Ranking minibinder variants against an eL8/eL30/eS12/Gadd45 domain protein

The target is a ribosomal protein eL8/eL30/eS12/Gadd45 domain-containing protein from Bacillota.

Target sequence: MNKFYSLLGLGMKAGYLKSGEMGCEIAIKKRKCRLLIIASDASENTKSKFIKLTRRYGTKYIIYGDKTTLGSSIGKTLISTIAVCDENFSKAIVKLL

Starting minibinder sequence: SYYNLVIFPFSPSAVRAELIEDRDGDVKLAAAVTRPLSELAEIRERLRELGVDGRFGEDVSEETARKLIALIRELAQ

In silico complex, binder last:
């Protein structure tokens, strides 16, 4: 039982997360994303897009987990990216790194 | 060119470090290694000696990137 994935499940239930590439892109561009999580098996195009986007908007990011495990943690199937849109919640996630 | 380092739990038993190079929009993997997760603390200590946090995707200088490439190749042995 990984505390990181348990915390993501709680964040989703609390409404702190956006998932999927379009939702994450919008959250970053609106400067609401405090931490972006990218699946380790996300495509090179997805990684390139979000590394550039987070750099442009000053958003921190991590690579963590895979599409299957990230999806399962928030009650979905395959998820390449998750945006954490709450400052305190992002700090809680960072403490587990 | 930008160099970006990230290190993360790759699986329940493994940790992976990736150094990503961005050359004018062309993103590629400059170096990578996957090690037992038990080595994570030691790897982070070695990264800290290079001035690298290792928890986030983190921009690094070209000089630091060269040192990271050497470290990653050492760990891959």
């Amino acid at each position: 039982m990984n505390k990181f994935y348990s915390l993501l499940g709680l964040g989703m239930k609390a409404g702190y997360l956006k998932s999927g590439e379009m939702g994450c892109e919008i959250a970053i561009k609106k400067r609401k994303c405090r931490l972006l999580i990218i699946a380790s098996d996300a495509s090179e195009n997805t990684k390139s897009k979000f590394i550039k986007l987070t750099r442009r908007y000053g958003t921190k990011y991590i690579i963590y987990g895979d599409k299957t495990t990230l999806g399962s943690s928030i009650g979905k199937t395959l998820i390449s990216t998750i945006a954490v849109c709450d400052e305190n919640f992002s700090k809680a996630i960072v403490k587990l790194l | 060119s930008y160099y970006n380092l990230v290190i993360f739990p790759f699986s329940p038993s493994a940790v992976r470090a990736e150094l990503i190079e961005d050359r004018d929009g062309d993103v590629k993997l400059a170096a990578a290694v996957t090690r037992p997760l038990s080595e994570l603390a030691e790897i982070r200590e070695r990264l800290r000696e290079l001035g690298v946090d290792g928890r986030f995707g983190e921009d690094v200088s070209e000089e630091t990137a060269r040192k990271l490439i050497a470290l990653i190749r050492e760990l891959a042995q």

Every structure and outcome described here is a computed prediction, not a laboratory measurement.

Q: Is changing the binder's tyrosine 2 to aspartate likely to hurt the interaction?

A: No, it is predicted to help a great deal, and this variant becomes the incumbent, the design that subsequent changes build on. The starting binder has no reliable placement on the target. The variant has one, with Asp2, in a loop, just brushing the target's Arg55. Their opposite charges may help, but so faint a contact hardly explains so large a gain.

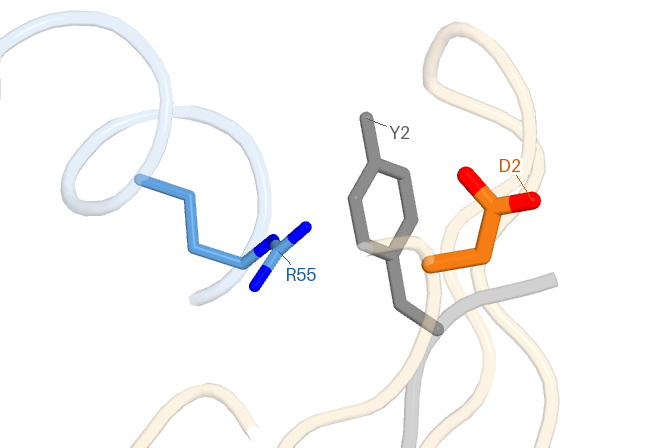
Tyrosine 2 to aspartate near the target's Arg55, with the old side chain in gray, the new one in orange and the target's residues in blue. Only one of the repeated predictions is pictured each time, with dashes for its possible hydrogen bonds; the discussion ignores those that don't recur across predictions.

Q: What happens to binding when the binder's own arginine 55 is changed to leucine?

A: Predicted binding deteriorates sharply, so the incumbent stays. This loop arginine only grazes the target's Tyr61, Ile62 and Leu97, yet with leucine the binder cannot be placed with confidence. Those light contacts leave the loss unexplained.

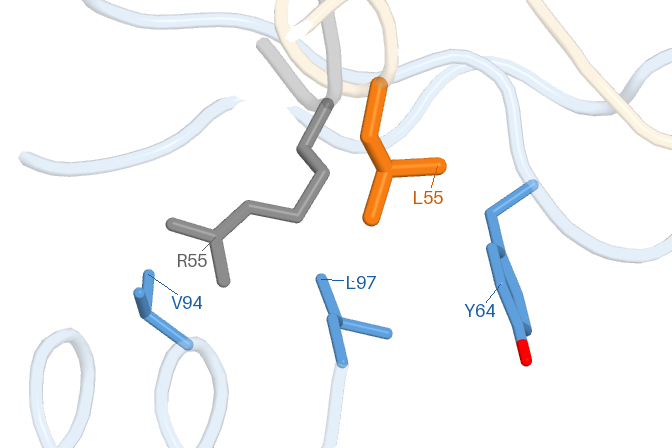
The binder's arginine 55 to leucine, with the target's Tyr64, Val94 and Leu97.

Q: Is phenylalanine 56 to valine a change I'd regret ordering?

A: No, modelled binding improves greatly, and this becomes the incumbent. From a binder loop, Phe56 rests against the target's Leu35, Lys60, Ile62 and Val94. Valine gives up Leu35 and keeps the rest, while the binder's neighboring Arg55 now settles against the target's Leu97. A smaller hydrophobic side chain may let the whole loop sit more comfortably.

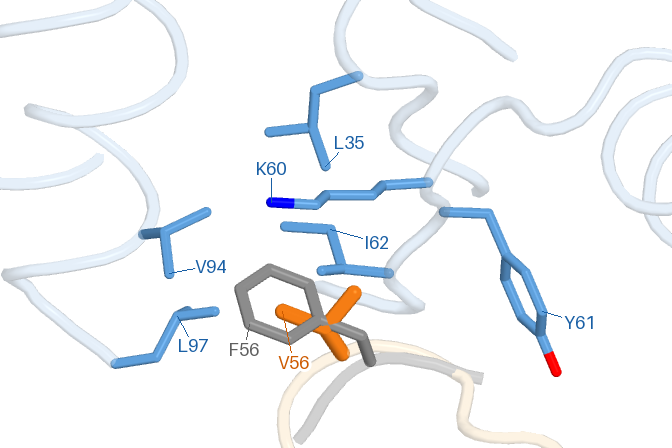
Phenylalanine 56 to valine, among target residues including Leu35, Lys60, Ile62, Val94 and Leu97.

Q: Would changing glycine 57 to isoleucine harm the interaction?

A: Yes, the predicted harm is large, and glycine stays. The binder's Gly57, in the same loop, makes a backbone-to-backbone hydrogen bond with Tyr61 on a target strand. With isoleucine, no dependable complex emerges. That close approach may rely on glycine's flexibility and lack of a side chain.

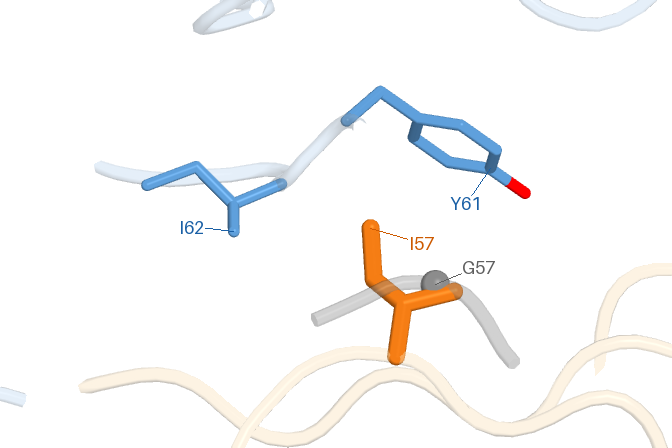
Glycine 57 to isoleucine, beside the target's Tyr61 and Ile62.

Q: How does binding respond to changing aspartate 59 to proline?

A: It is expected to fall steeply, so the change is dropped. Asp59, on the binder's fourth strand, forms a salt bridge with Arg55 on a target helix. Proline makes no lasting contact, and the binder's Asn4 and Val6 also lose their hold on the target's Tyr61. Proline lacks a backbone amide hydrogen and may distort the sheet, which would explain the wider damage.

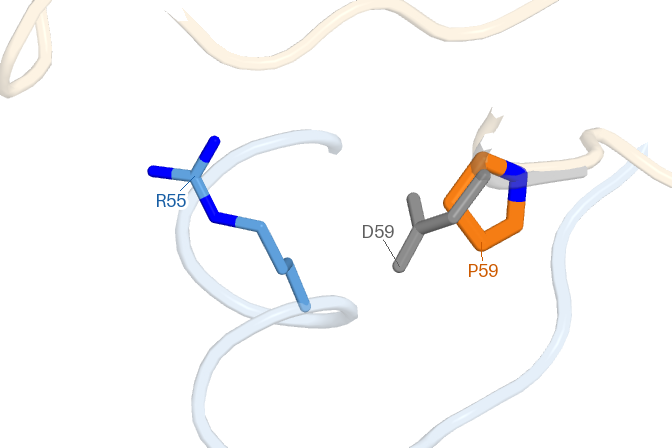
Aspartate 59 to proline, with the target's Arg55.

Q: Would I regret ordering aspartate 59 to leucine?

A: Probably, since computed binding is far worse, and the incumbent stands. Leucine cannot form the salt bridge to the target's Arg55, and the binder's placement becomes uncertain. Since leucine generally suits strands, the likelier problem is that it removes an interaction without supplying a good substitute.

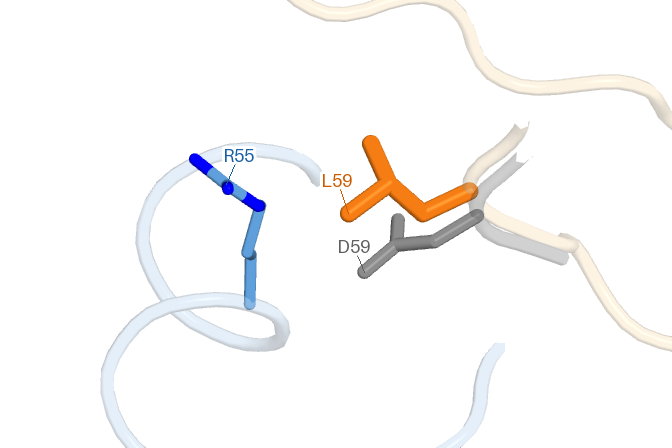
Aspartate 59 to leucine, with the target's Arg55.

Q: Is phenylalanine 8 to isoleucine likely to weaken the interaction?

A: Yes, severely in the prediction, so phenylalanine is kept. On the binder's first strand, Phe8 lies against the target's Ser40 and Ile63, whereas the isoleucine variant finds no convincing way to bind. Both residues are hydrophobic, which suggests that the ring's reach and flat shape matter.

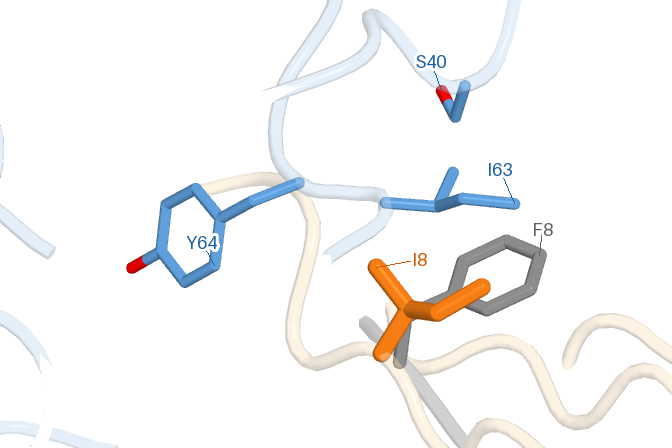
Phenylalanine 8 to isoleucine, with the target's Ser40, Ile63 and Tyr64.

Q: What does changing isoleucine 20 to tryptophan do to binding?

A: Predicted binding improves, and this variant takes over as the incumbent. Ile20, on the binder's second strand, touches only the target's Ile51. Tryptophan spreads along that helix to cover Glu44, Lys47 and Ser48 as well, and its broad ring plausibly buries more surface. The binder's Glu18 gains a salt bridge with the target's Lys47, and its Gly25 a backbone hydrogen bond to the target's Lys52. One possible cost is that the binder's Arg16 now sits near Lys47, which is also positive.

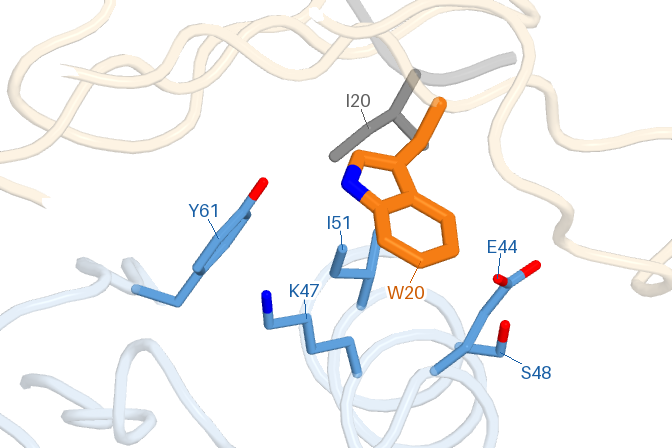
Isoleucine 20 to tryptophan, with the target's Glu44, Lys47, Ser48, Ile51 and Tyr61.

Q: Is asparagine 4 to tryptophan something I'd be sorry to order?

A: Probably, as modelled binding gets much worse, and asparagine remains. Asn4, on the binder's first strand, both hydrogen-bonds to the target's Tyr61 and leans on it. Tryptophan instead meets the target's Ile51 and Arg55, and the binder's Asp22 stops packing against that arginine. The added bulk apparently cannot make up for a small, well-placed polar group.

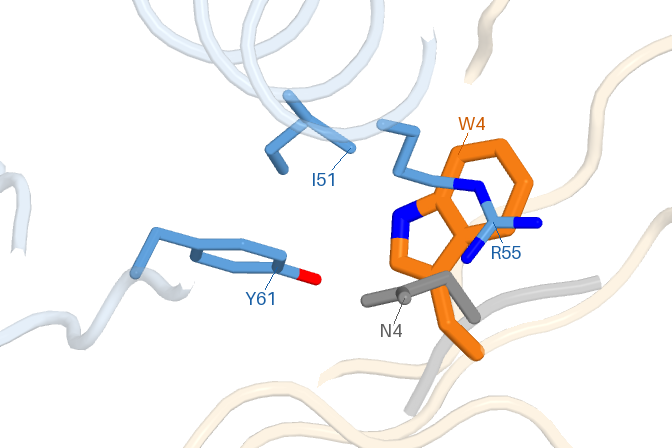
Asparagine 4 to tryptophan, with the target's Ile51, Arg55 and Tyr61.

Q: Will changing aspartate 2 back to tyrosine hurt the interaction?

A: No, it is predicted to stay about the same, and the incumbent keeps aspartate. Tyrosine rests against the target's Arg55, which aspartate only skims. The early advantage of Asp2 therefore seems to depend on context: with Val56 and Trp20 present, the binder may be anchored well enough to accept either residue.

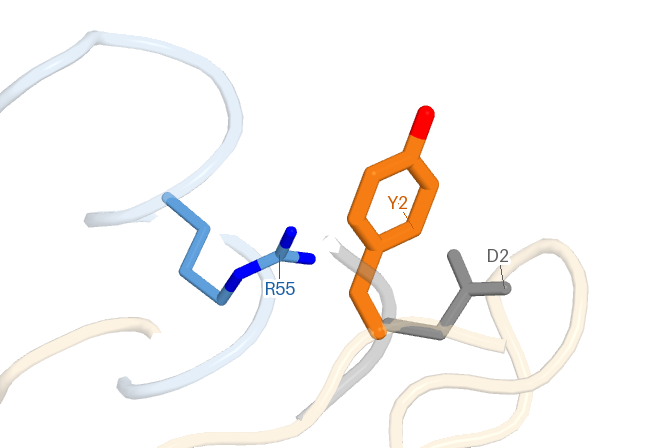
Aspartate 2 to tyrosine, near the target's Arg55.

Q: What happens to binding with aspartate 22 changed to glycine?

A: It is expected to stay level, so the incumbent is unchanged. Asp22, on the binder's second strand, lies against the target's Arg55 and forms a salt bridge with it. Glycine offers a backbone hydrogen bond instead, while the binder's Asn4 and Arg23 close in on the same arginine. The binder's Asp24 gains a backbone hydrogen bond to the target's Lys52, but its Val27 loses packing against the target's Ser48 and Ile51. Gains and losses appear to cancel.

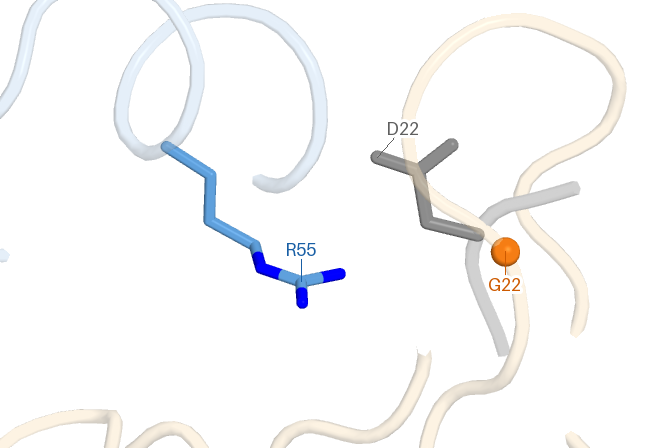
Aspartate 22 to glycine, with the target's Arg55.

Q: On this incumbent, would I regret changing the binder's arginine 55 to leucine?

A: Not really, as predicted binding is essentially unchanged, though arginine is retained. It now rests on the target's Leu97 and hydrogen-bonds to its backbone, and leucine preserves the packing alone. The same change is very costly before Val56 and Trp20 arrive, again suggesting that a better-seated binder is more forgiving.

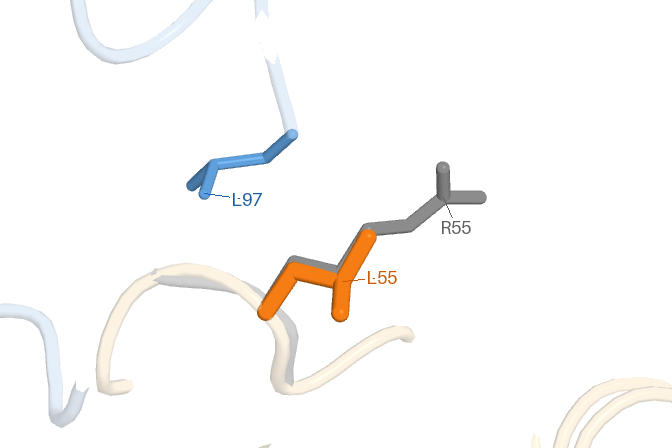
The binder's arginine 55 to leucine, beside the target's Leu97.

Q: Is aspartate 59 to tryptophan likely to damage the interaction?

A: No, the computed interaction is about level, and aspartate stays. Tryptophan trades the salt bridge for packing against the target's Ile51 and Arg55. That arginine picks up a salt bridge from the binder's Asp2 and loses packing with its Asp22, while the binder's own Arg55 loses its hydrogen bond to the target's Leu97. A negative charge at position 59 thus looks dispensable, perhaps because a large ring compensates where proline and leucine cannot.

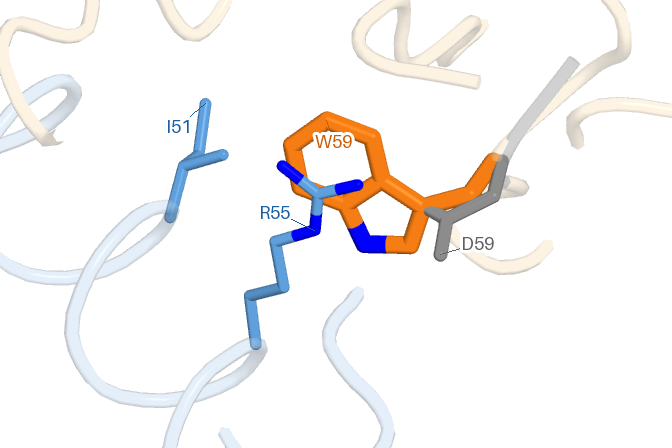
Aspartate 59 to tryptophan, with the target's Ile51 and Arg55.

Q: How does binding fare when valine 6 is changed to tyrosine?

A: It drops heavily in the prediction, and the incumbent holds. Val6, on the binder's first strand, nestles against the target's Tyr61 and Ile63. Tyrosine keeps these contacts, reaches Ile62 and hydrogen-bonds to Tyr61, and the binder's Asp2 gains a salt bridge with the target's Arg55. However, the binder loses the packing of Asn4 on the target's Tyr61 and of Val56 on the target's Val94, plus the hydrogen bond from Gly25 to the target's Lys52. The ring may wedge the surfaces apart.

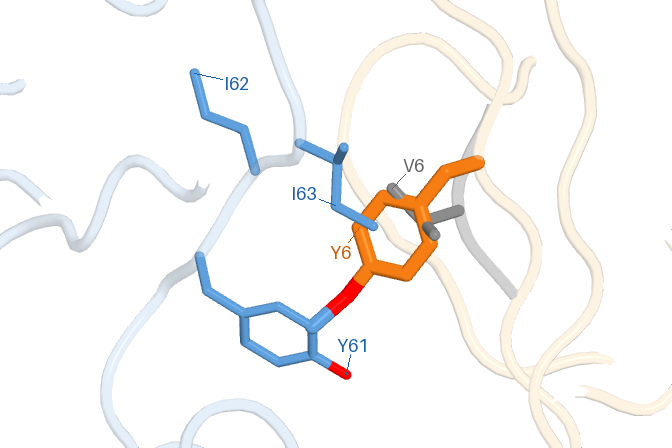
Valine 6 to tyrosine, with the target's Tyr61, Ile62 and Ile63.

Q: Is phenylalanine 8 to tyrosine an order I'd regret?

A: Not really, since modelled binding is much the same, and Phe8 stays. Tyrosine keeps the ring against the target's Ser40 and Ile63 and adds a hydrogen bond to its Lys47, while the binder's Val27 loses packing with the target's Ser48. Set beside the isoleucine variant, this points to the aromatic ring as the useful feature.

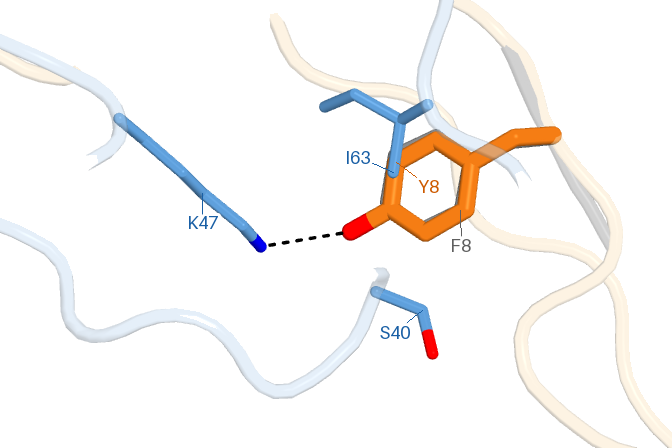
Phenylalanine 8 to tyrosine, with the target's Ser40, Lys47 and Ile63.

Q: Would valine 6 to phenylalanine hurt the interaction?

A: Yes, it is predicted to hurt badly, so valine is kept. Like tyrosine, phenylalanine adds the target's Ile62 to valine's contacts with Tyr61 and Ile63. Again the binder's Asp2 pairs with the target's Arg55, and its Gly25 loses the hydrogen bond to the target's Lys52. Both rings fare poorly, which implicates bulk more than tyrosine's hydroxyl.

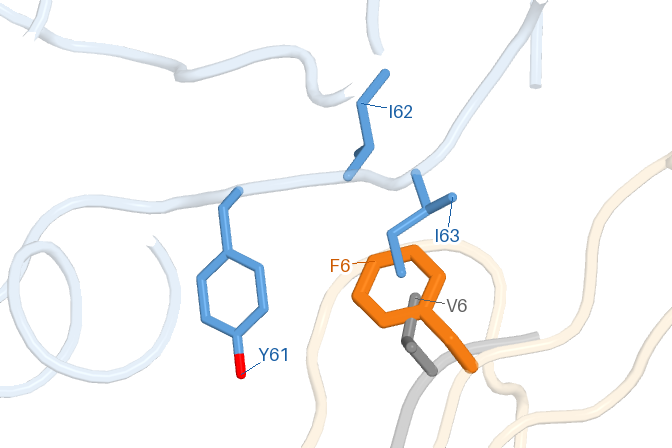
Valine 6 to phenylalanine, with the target's Tyr61, Ile62 and Ile63.

Q: What happens to binding when aspartate 2 is changed to glutamate?

A: Predicted binding stays about level, and the change is not carried forward. The longer side chain turns a glancing contact with the target's Arg55 into a salt bridge. This may add little because the binder's Asp22 and Asp59 already pair with that arginine.

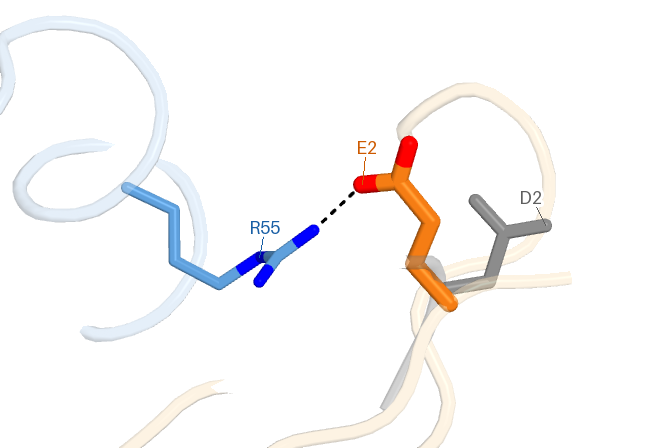
Aspartate 2 to glutamate, with the target's Arg55.

The best design overall combines tyrosine 2 to aspartate, phenylalanine 56 to valine and isoleucine 20 to tryptophan. It is predicted to bind far better than the starting design, with a confidently modelled interface.

Its sequence: SDYNLVIFPFSPSAVRAELWEDRDGDVKLAAAVTRPLSELAEIRERLRELGVDGRVGEDVSEETARKLIALIRELAQ

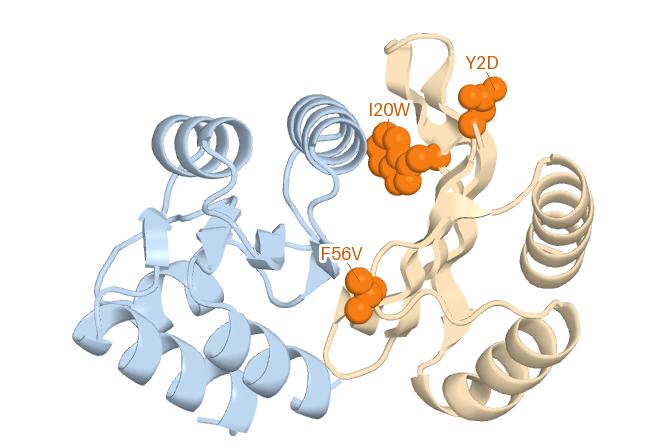
The whole final complex, with the target in pale blue, the binder in pale orange and the side chains that differ from the start as orange spheres.

Along the target strand from Tyr61 to Tyr64, the predictions favor a close fit. On the binder, that means a small polar Asn4, a compact Val6, an aromatic ring at position 8 and Gly57 for the backbone hydrogen bond. At binder position 56, valine suits the target's Lys60, Ile62 and Val94 better than phenylalanine does.

Along the target helix from Glu44 to Arg55, they favor a broad tryptophan at binder position 20. The binder's acidic Glu18, Asp22 and Asp59 meet the helix's positive charges, although glycine at 22 or tryptophan at 59 does about as well. Binder positions 2 and 55 tolerate the alternatives tried once Val56 and Trp20 are in place.

The predictions argue against tryptophan at binder position 4, aromatic rings at 6, isoleucine at 8 or 57, and proline or leucine at 59. They also counsel against judging a side chain by its new contacts alone, since these can come at the expense of the fit elsewhere.